Side-chain replacements in a minibinder against a type III secretion system chaperone

The target was a type III secretion system chaperone from Lampropedia aestuarii, possibly a single domain of it, with this sequence: MSADQLLQEASQKLGCTLAFNYAGVASLRVDAEHQIDLEKQEGSNNLLIIGVIGALPAKQSAMYLTELLAANLFGVQTQGFQPALDPVRQELLLWQSFSDTENVAEFVQRLEILAQLLEHWKQRLAAQPGAQMPAASTALAQAASELRIESMLRV

The starting design was an 89-residue minibinder: NRERIKRKIREVLELFKELAEEDGDEVEVELIEGEEGGFKVKIESDNPEIKQLFQYNIRRVLAYEGEDQEEELDRLIRSLRELLEERRR

Here is the predicted structure of the unmutated complex.
């Protein structure tokens, strides 16, 4: 199954329109808060699943970056998504190559997992060089979990 | 305006070439226009890291349309100019 066919089938499961444009990219918005970008990889049926956490803090980001690197140990807490820094935009992102294009259910699950990771790491990033109320962080994580399926149906 | 968008994409592509040159790399870029108004960009380099980085950054802009796309192009141009200045210091 091609990456284009995968998106067509995923669109039906998600109840939205998800298709690569002329440039070979597609976008999905979750909860109006998280944008997930999909890119066709040249020369294969693979696609990249990409989410932006946010801008690298101007001050003292070492603790946050250490936590992110530790979370990626053997991919356990990042669940196969790779944290990375885009040096052009100075932005932190999570990405994964997806190659099991016959498995629409797994693809949809990868999108759900990425949305959860983005919510978590955005909350932790917002706590850097400022105060974030613990109750607010907990509420955001709980809300993201409760709205996971519904938010993926919004495009 | 399509012509303004195209000029800004070409500016991005020139900045990609300048950035690569600062690191001793060479990139070849080609802007391709679709019949229905879309754009895509081909980037080739012997350095796959630079190719992937530049491809990601331009494709992220090409996911937008109209006014939003122009705004994203302006942001990308500013980011590239700032990085180039930093590299040249």
């Amino acid at each position: 199954m091609s990456a284009d066919q995968l998106l067509q089938e995923a669109s039906q499961k998600l109840g939205c329109t998800l298709a690569f444009n002329y440039a070979g990219v597609a976008s999905l918005r979750v909860d109006a808060e998280h944008q997930i970008d999909l890119e066709k990889q040249e020369g294969s049926n693979n696609l990249l699943i990409i989410g932006v956490i946010g801008a690298l803090p101007a001050k003292q980001s070492a603790m946050y970056l250490t936590e992110l690197l530790a979370a990626n140990l053997f991919g356990v807490q990042t669940q196969g998504f790779q944290p990375a820094l885009d040096p052009v935009r100075q932005e932190l992102l999570l990405w994964q190559s997806f190659s099991d294009t016959e498995n629409v259910a797994e693809f949809v699950q990868r999108l759900e997992i990425l949305a959860q990771l983005l919510e978590h790491w955005k909350q932790r990033l917002a706590a850097q060089p400022g105060a974030q109320m613990p109750a607010a962080s907990t509420a955001l994580a709980q809300a993201a979990s409760e709205l996971r399926i519904e938010s993926m149906l919004r495009v | 305006n399509r012509e303004r968008i195209k000029r800004k994409i070409r500016e991005v592509l020139e900045l990609f070439k300048e950035l690569a040159e600062e690191d001793g790399d060479e990139v070849e870029v080609e802007l391709i226009e679709g019949e229905e108004g879309g754009f895509k960009v081909k980037i080739e380099s012997d350095n796959p890291e630079i190719k992937q980085l530049f491809q990601y950054n331009i494709r992220r802009v090409l996911a937008y349309e109209g006014e939003d796309q122009e705004e994203e192009l302006d942001r990308l141009i500013r980011s590239l100019r700032e990085l180039l200045e930093e590299r040249r210091r």

The site comprised a face of the target's strands, including Val25, Gln35, Asp37, Glu39, Ile50, Glu91 and Leu93, and two loop segments, Asn21 to Ala23 and Pro87 to Arg89. The binder initially laid its second helix across this face, while its second strand reached the first loop and its third helix met the other. All structures and outcomes below are model predictions, and none was checked by experiment. Each mutant was built on and compared with the best design so far, called the reference.

1. Against the reference, K40A/N57Y/R59K was predicted to leave the binder far poorer. The binder's Lys40 had rested on target Tyr22 and Ala23, and its Asn57 had hydrogen-bonded to target Asp86 and Arg89. Its Arg59 had formed a salt bridge with target Glu39 and hydrogen bonds to the backbone of target Ala23 and Lys40. The mutant could not be placed reliably, so the loss could not be traced to one replacement.

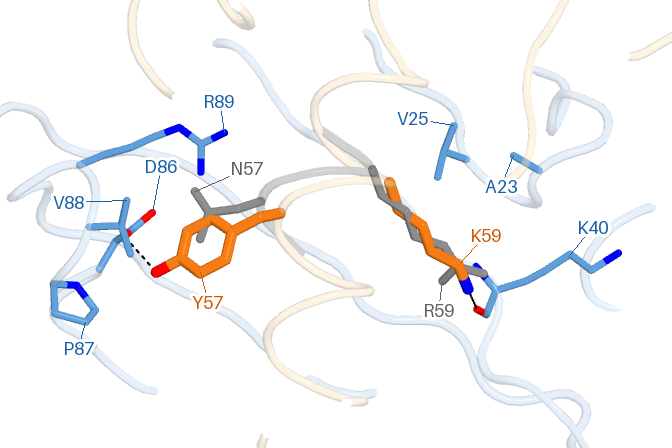
R59K and N57Y near target Ala23, Val25, Asp86 and Arg89, with old side chains in gray, new ones in orange and target residues in blue. Dashes in these pictures mark polar contacts in a single prediction; the text goes by what most predictions agree on, which may be fewer bonds.

2. The predicted outcome for E33I/L62V/A63T was a large loss. In the binder's second helix, Leu62 had packed against target Ala23 and made a backbone hydrogen bond to Asn21, whereas Val62 lay against Tyr22 instead. Thr63 kept alanine's contact with target Val25, and Ile33, in the first strand, found no lasting partner. Although new contacts formed elsewhere, binder Arg59 lost its packing on target Glu39 and one backbone bond. Two β-branched residues may have unsettled this end of the helix.

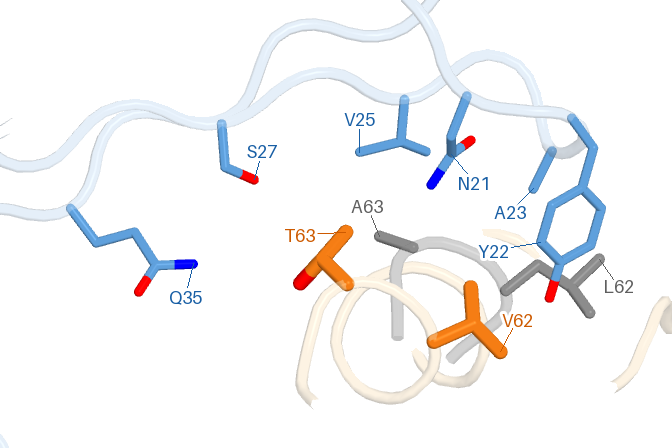
A63T and L62V beside target Asn21, Tyr22, Ala23 and Val25.

3. With E35P/N57S/S79A, the reference was expected to be outperformed as a binder. Pro35, in a binder loop, settled against target Tyr22, where glutamate had made no consistent contact. Ser57 exchanged asparagine's contacts for a backbone hydrogen bond with target Arg89, and Ala79, in the third helix, stayed against target Val88. Proline on an aromatic ring and alanine beside valine plausibly outweighed the loss of a salt bridge between binder Glu72 and target Arg89, though their shares were not separable. All three replacements were carried forward.

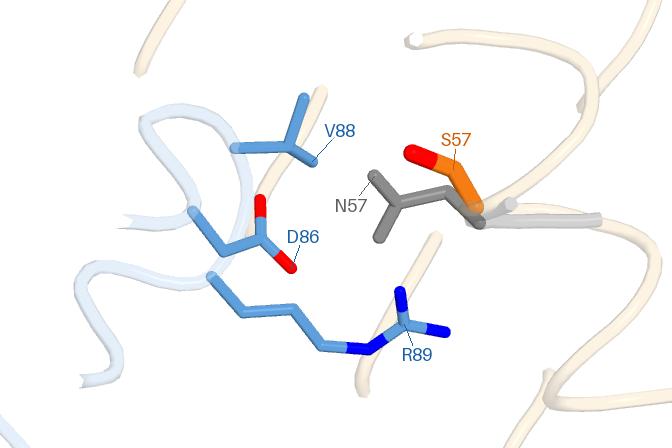
N57S beside target Asp86, Val88 and Arg89.

4. For R59Q/L76Q, the verdict was a large predicted loss. Binder Gln59 only grazed target Ala23 and Val25, giving up arginine's salt bridge and backbone bonds. Position 76, in the third helix, remained marginal. Binder Arg60 gained salt bridges to target Asp37 and Asp86, but binder Leu53, Ala79 and Leu83 all came away from target Val88. The new ion pairs apparently could not make up for the lost packing and the shorter, neutral side chain beside target Glu39.

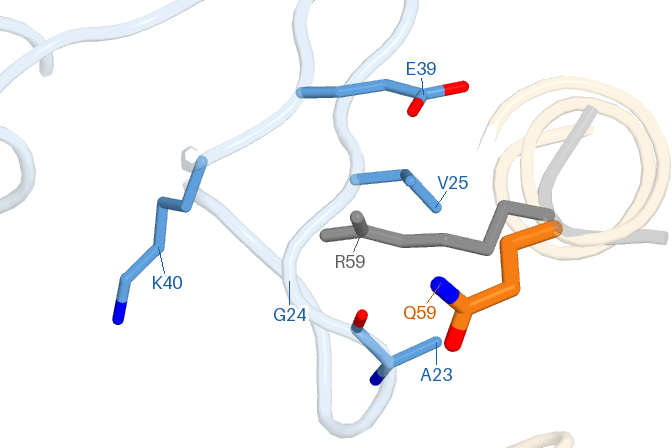
R59Q near target Ala23, Val25, Glu39 and Lys40.

5. E33G/F39W/R59V was predicted to make a much poorer binder than the reference. The binder's strand positions 33 and 39 had little contact with the target before or after. Binder Val59 kept the packing on target Val25 but none of arginine's polar interactions. This again suggested a need for length and positive charge at 59, although the other replacements could have disturbed the binder's sheet.

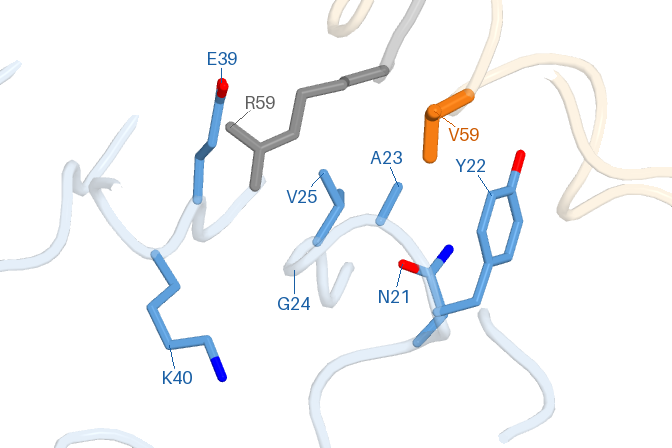
R59V near target Ala23, Val25 and Glu39.

6. For R59Q/L62A/Y64W, the computed outcome was a heavy loss, and no dependable binding arrangement emerged. Besides removing arginine again, the mutant shortened binder Leu62, which had covered target Ala23. It also removed the hydroxyl of binder Tyr64, a loop residue that hydrogen-bonded to target Gln35 in the reference. Any of these could have contributed.

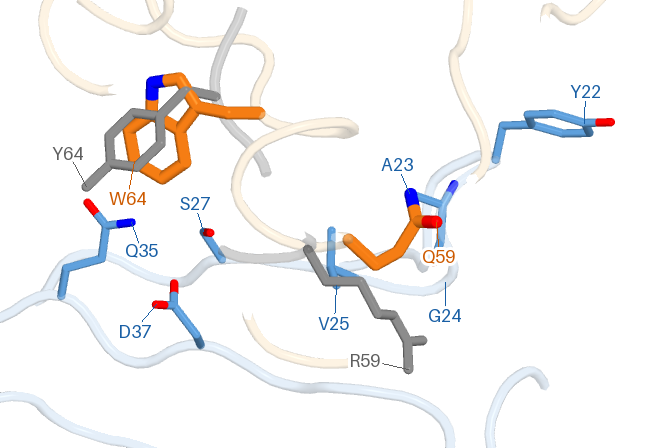
R59Q and Y64W, with the mutant laid onto the earlier design's pose, near target Ala23, Val25 and Gln35.

7. Set against K40A/S57R, the reference was expected to remain much the better binder. Binder Lys40 had packed on target Tyr22, and binder Ser57 had held the backbone bond with Arg89, but the mutant's position on the target was uncertain. Arginine at 57 would bring bulk and like charge close to target Arg89. As in mutant 1, however, enlarging 57 coincided with truncating 40, so the two effects remained entangled.

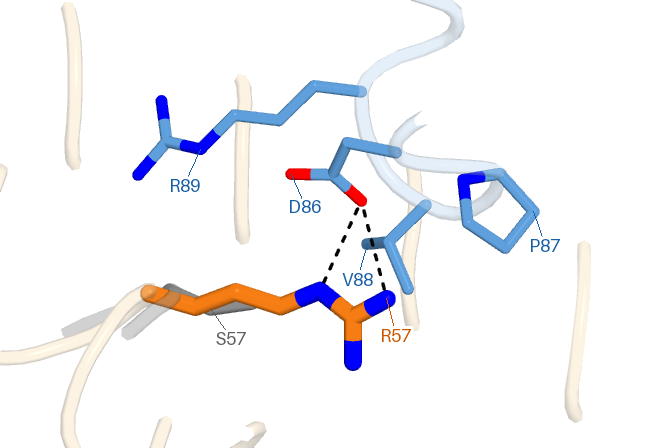
S57R beside target Asp86, Pro87, Val88 and Arg89.

8. The verdict on I32L/R60N was a predicted loss. Position 32, in the binder's first strand, brushed target Tyr22 with either side chain. Binder Arg60 had packed along target Arg89, despite their like charges, and formed a salt bridge with Glu91. Asn60 instead hydrogen-bonded to target Asp37 and Arg89. These neutral bonds probably fell short of the packing and ion pair they displaced.

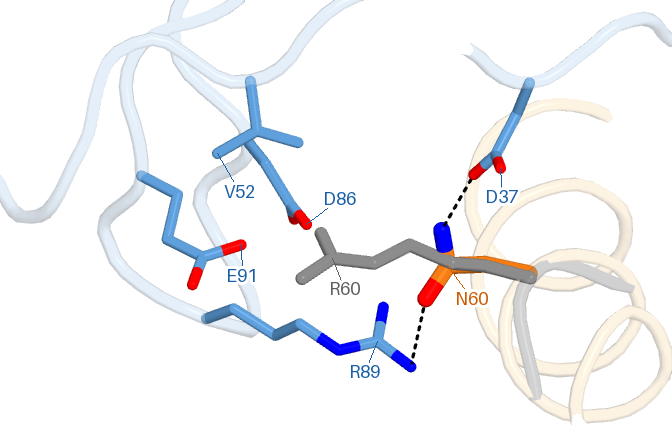
R60N among target Asp37, Arg89 and Glu91.

9. Relative to the reference, Q55R/S57D/A63G was predicted to bind far less well. Binder position 55 still only skirted target Glu42. Asp57 kept the backbone bond and added a salt bridge to target Arg89, but brought its negative charge near target Asp86. Gly63 lost alanine's packing on target Val25. Repulsion, the missing methyl group and a more flexible helix were all plausible costs, which even the return of binder Glu72's salt bridge did not offset.

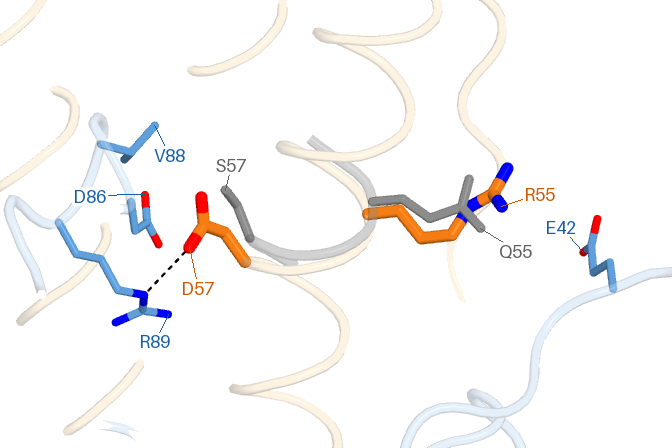
S57D and Q55R with target Glu42, Asp86 and Arg89.

10. The modelled outcome for A63Y/Y64H/L80V was a loss. Binder Tyr63 spread across target Val25, Ser27 and Gln35 and hydrogen-bonded to the last, while His64 lost tyrosine's bond to that same glutamine. In the third helix, Val80 scarcely reached target Val88, on which leucine had packed. The wider contact at 63 seemingly did not repay these losses, although the tyrosine itself was not shown to be harmful.

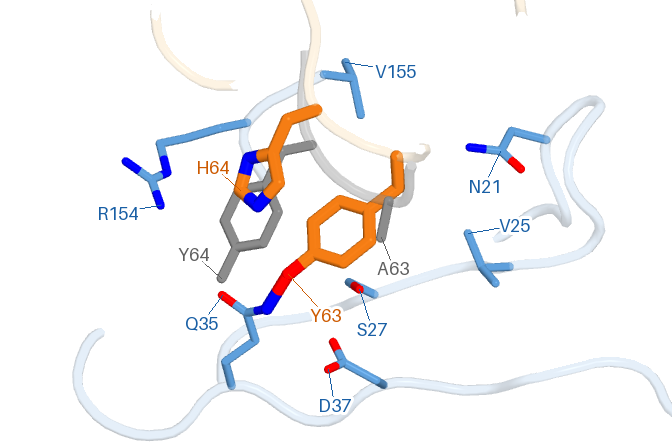
A63Y and Y64H near target Val25, Ser27 and Gln35.

11. With F39L/Q55L/L83E, the reference was expected to be roughly matched. Binder positions 39 and 55 had been peripheral and remained so. Glu83, in the third helix, gave up leucine's packing on target Val88 and lay loosely near Pro87 and Gln90. That contact therefore appeared dispensable, perhaps because it sat at the rim of the interface. The reference was retained.

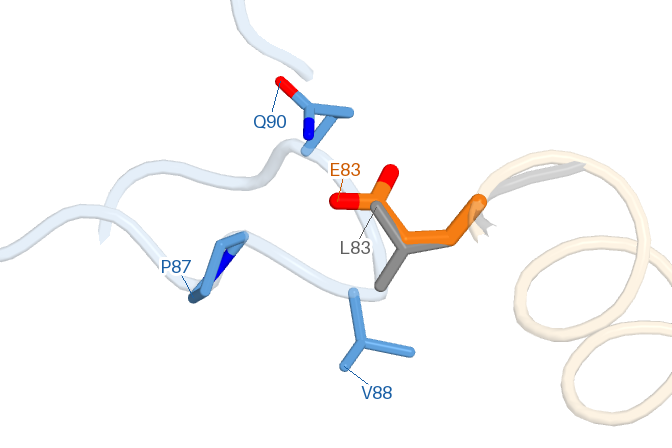
L83E beside target Pro87, Val88 and Gln90.

12. For L76V/A79G, the predicted verdict was a loss. Binder Val76 packed on target Val88 and Arg89 more closely than leucine had, but Gly79 was left with little contact with Val88. Binder Leu53 also left target Val88, Arg59 left Val25, and Arg60 shifted from Arg89 towards Asp37. Glycine may have weakened the third helix, or the pair may have changed how the binder was seated.

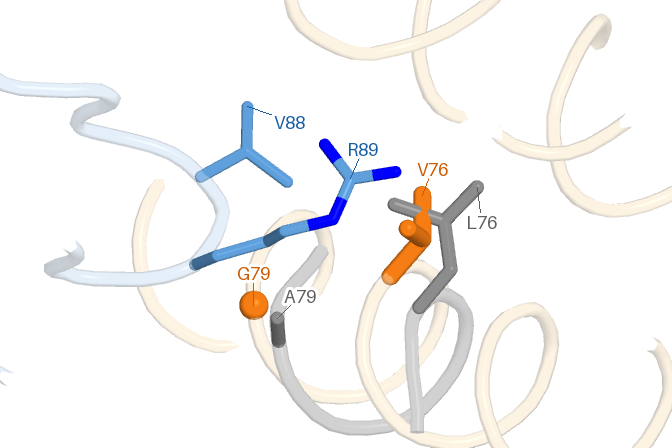
L76V and A79G beside target Val88 and Arg89.

13. L62E/A63S/L80K was predicted to leave the binder much weaker than the reference, and it yielded no trustworthy complex. Binder Leu62, Ala63 and Leu80 had covered target Ala23, Val25 and Val88, respectively. Placing charged or polar groups against three nonpolar partners would probably cost hydration without offering much in return.

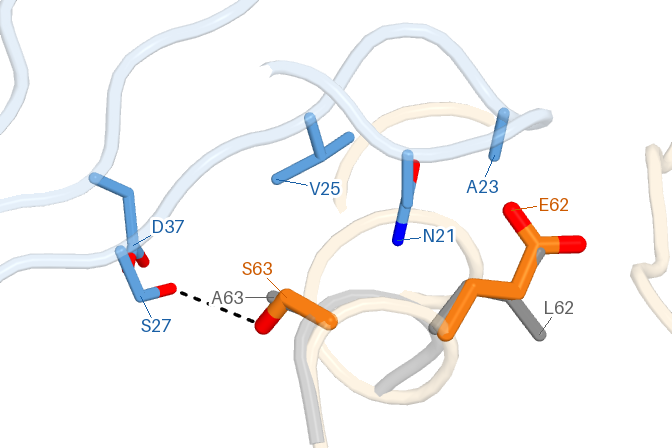
A63S and L62E near target Asn21, Ala23 and Val25.

14. The computed outcome for I32T/Y56N was a large loss. Binder position 32 remained at the fringe of target Tyr22. Binder Tyr56, in the second helix, had packed on target Ile50 and Leu93, whereas Asn56 reached neither and only grazed Arg89. Binder Arg59 also lost its bond to the backbone of target Lys40. Uncovering this hydrophobic patch on the target's sheet was the likeliest cause.

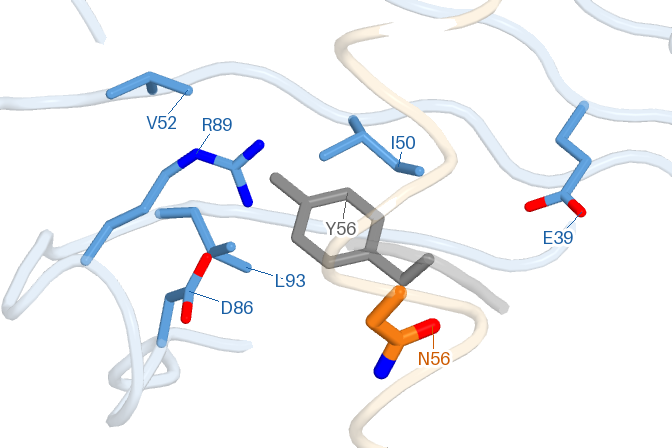
Y56N near target Ile50, Arg89 and Leu93.

15. With R59K/L83F, the reference was predicted to be surpassed. Binder Lys59 still packed on target Val25 and Glu39, though without arginine's salt bridge and backbone bonds. Phe83 extended leucine's contact with target Val88 to Pro87, and binder Tyr56 gained packing on target Asp86. The broader aromatic surface may have helped, but neither replacement was tested alone. The result implied that a long cationic side chain could suffice at 59, and that R59K had probably not been the main problem in mutant 1. Both replacements were carried forward.

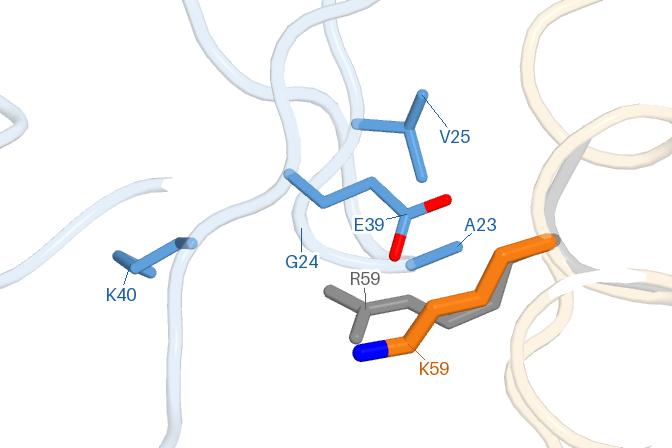
R59K near target Ala23, Val25, Glu39 and Lys40.

16. The verdict on P35L/R60Y was a large predicted loss. Binder Leu35 did not maintain proline's contact with target Tyr22. Tyr60 packed on target Asp37 and hydrogen-bonded to Gln35, abandoning arginine's contacts with Arg89 and Glu91. As with asparagine, a neutral residue at 60 seemed a poor exchange, though the missing proline may also have mattered.

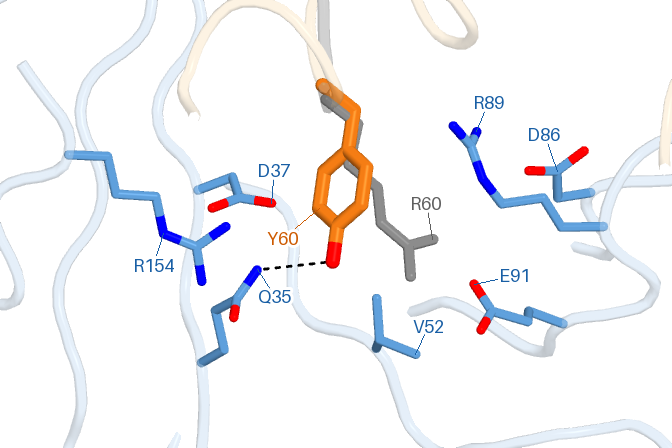
R60Y among target Gln35, Asp37, Arg89 and Glu91.

The best design overall was mutant 15, which carried E35P/N57S/R59K/S79A/L83F. It was predicted to bind better than the starting design, with a confidently modelled interface, and had this sequence: NRERIKRKIREVLELFKELAEEDGDEVEVELIEGPEGGFKVKIESDNPEIKQLFQYSIKRVLAYEGEDQEEELDRLIRALREFLEERRR

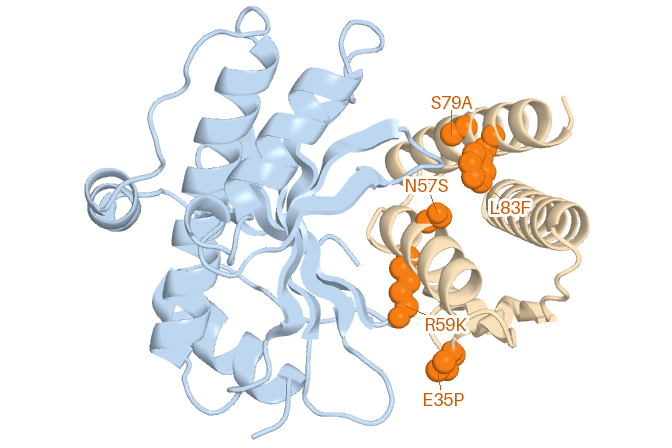
The final complex, with the target in pale blue, the binder in pale orange and side chains differing from the start as orange spheres.

The predictions favored an interface carried mainly by the binder's second helix, although every inference rested on combined replacements. That helix did best with a large aromatic residue at 56 over target Ile50 and Leu93, a small neutral residue at 57 beside Arg89, a long cationic side chain at 59 across Val25 and Glu39, and arginine at 60 reaching Glu91. Leucine at 62 and alanine at 63 covered target Ala23 and Val25, and the adjoining Tyr64 bonded to Gln35. On one flank, binder Pro35 and Lys40 held target Tyr22. On the other, binder Leu53, Ala79, Leu80 and the more tolerant position 83, best as phenylalanine, enclosed the Pro87 and Val88 loop. The predictions disfavored mutants with bulk or charge at 57, neutral residues at 59 or 60, glycine in the contacting helices, or polar groups in place of the central hydrophobic contacts, even when new hydrogen bonds or salt bridges appeared in exchange.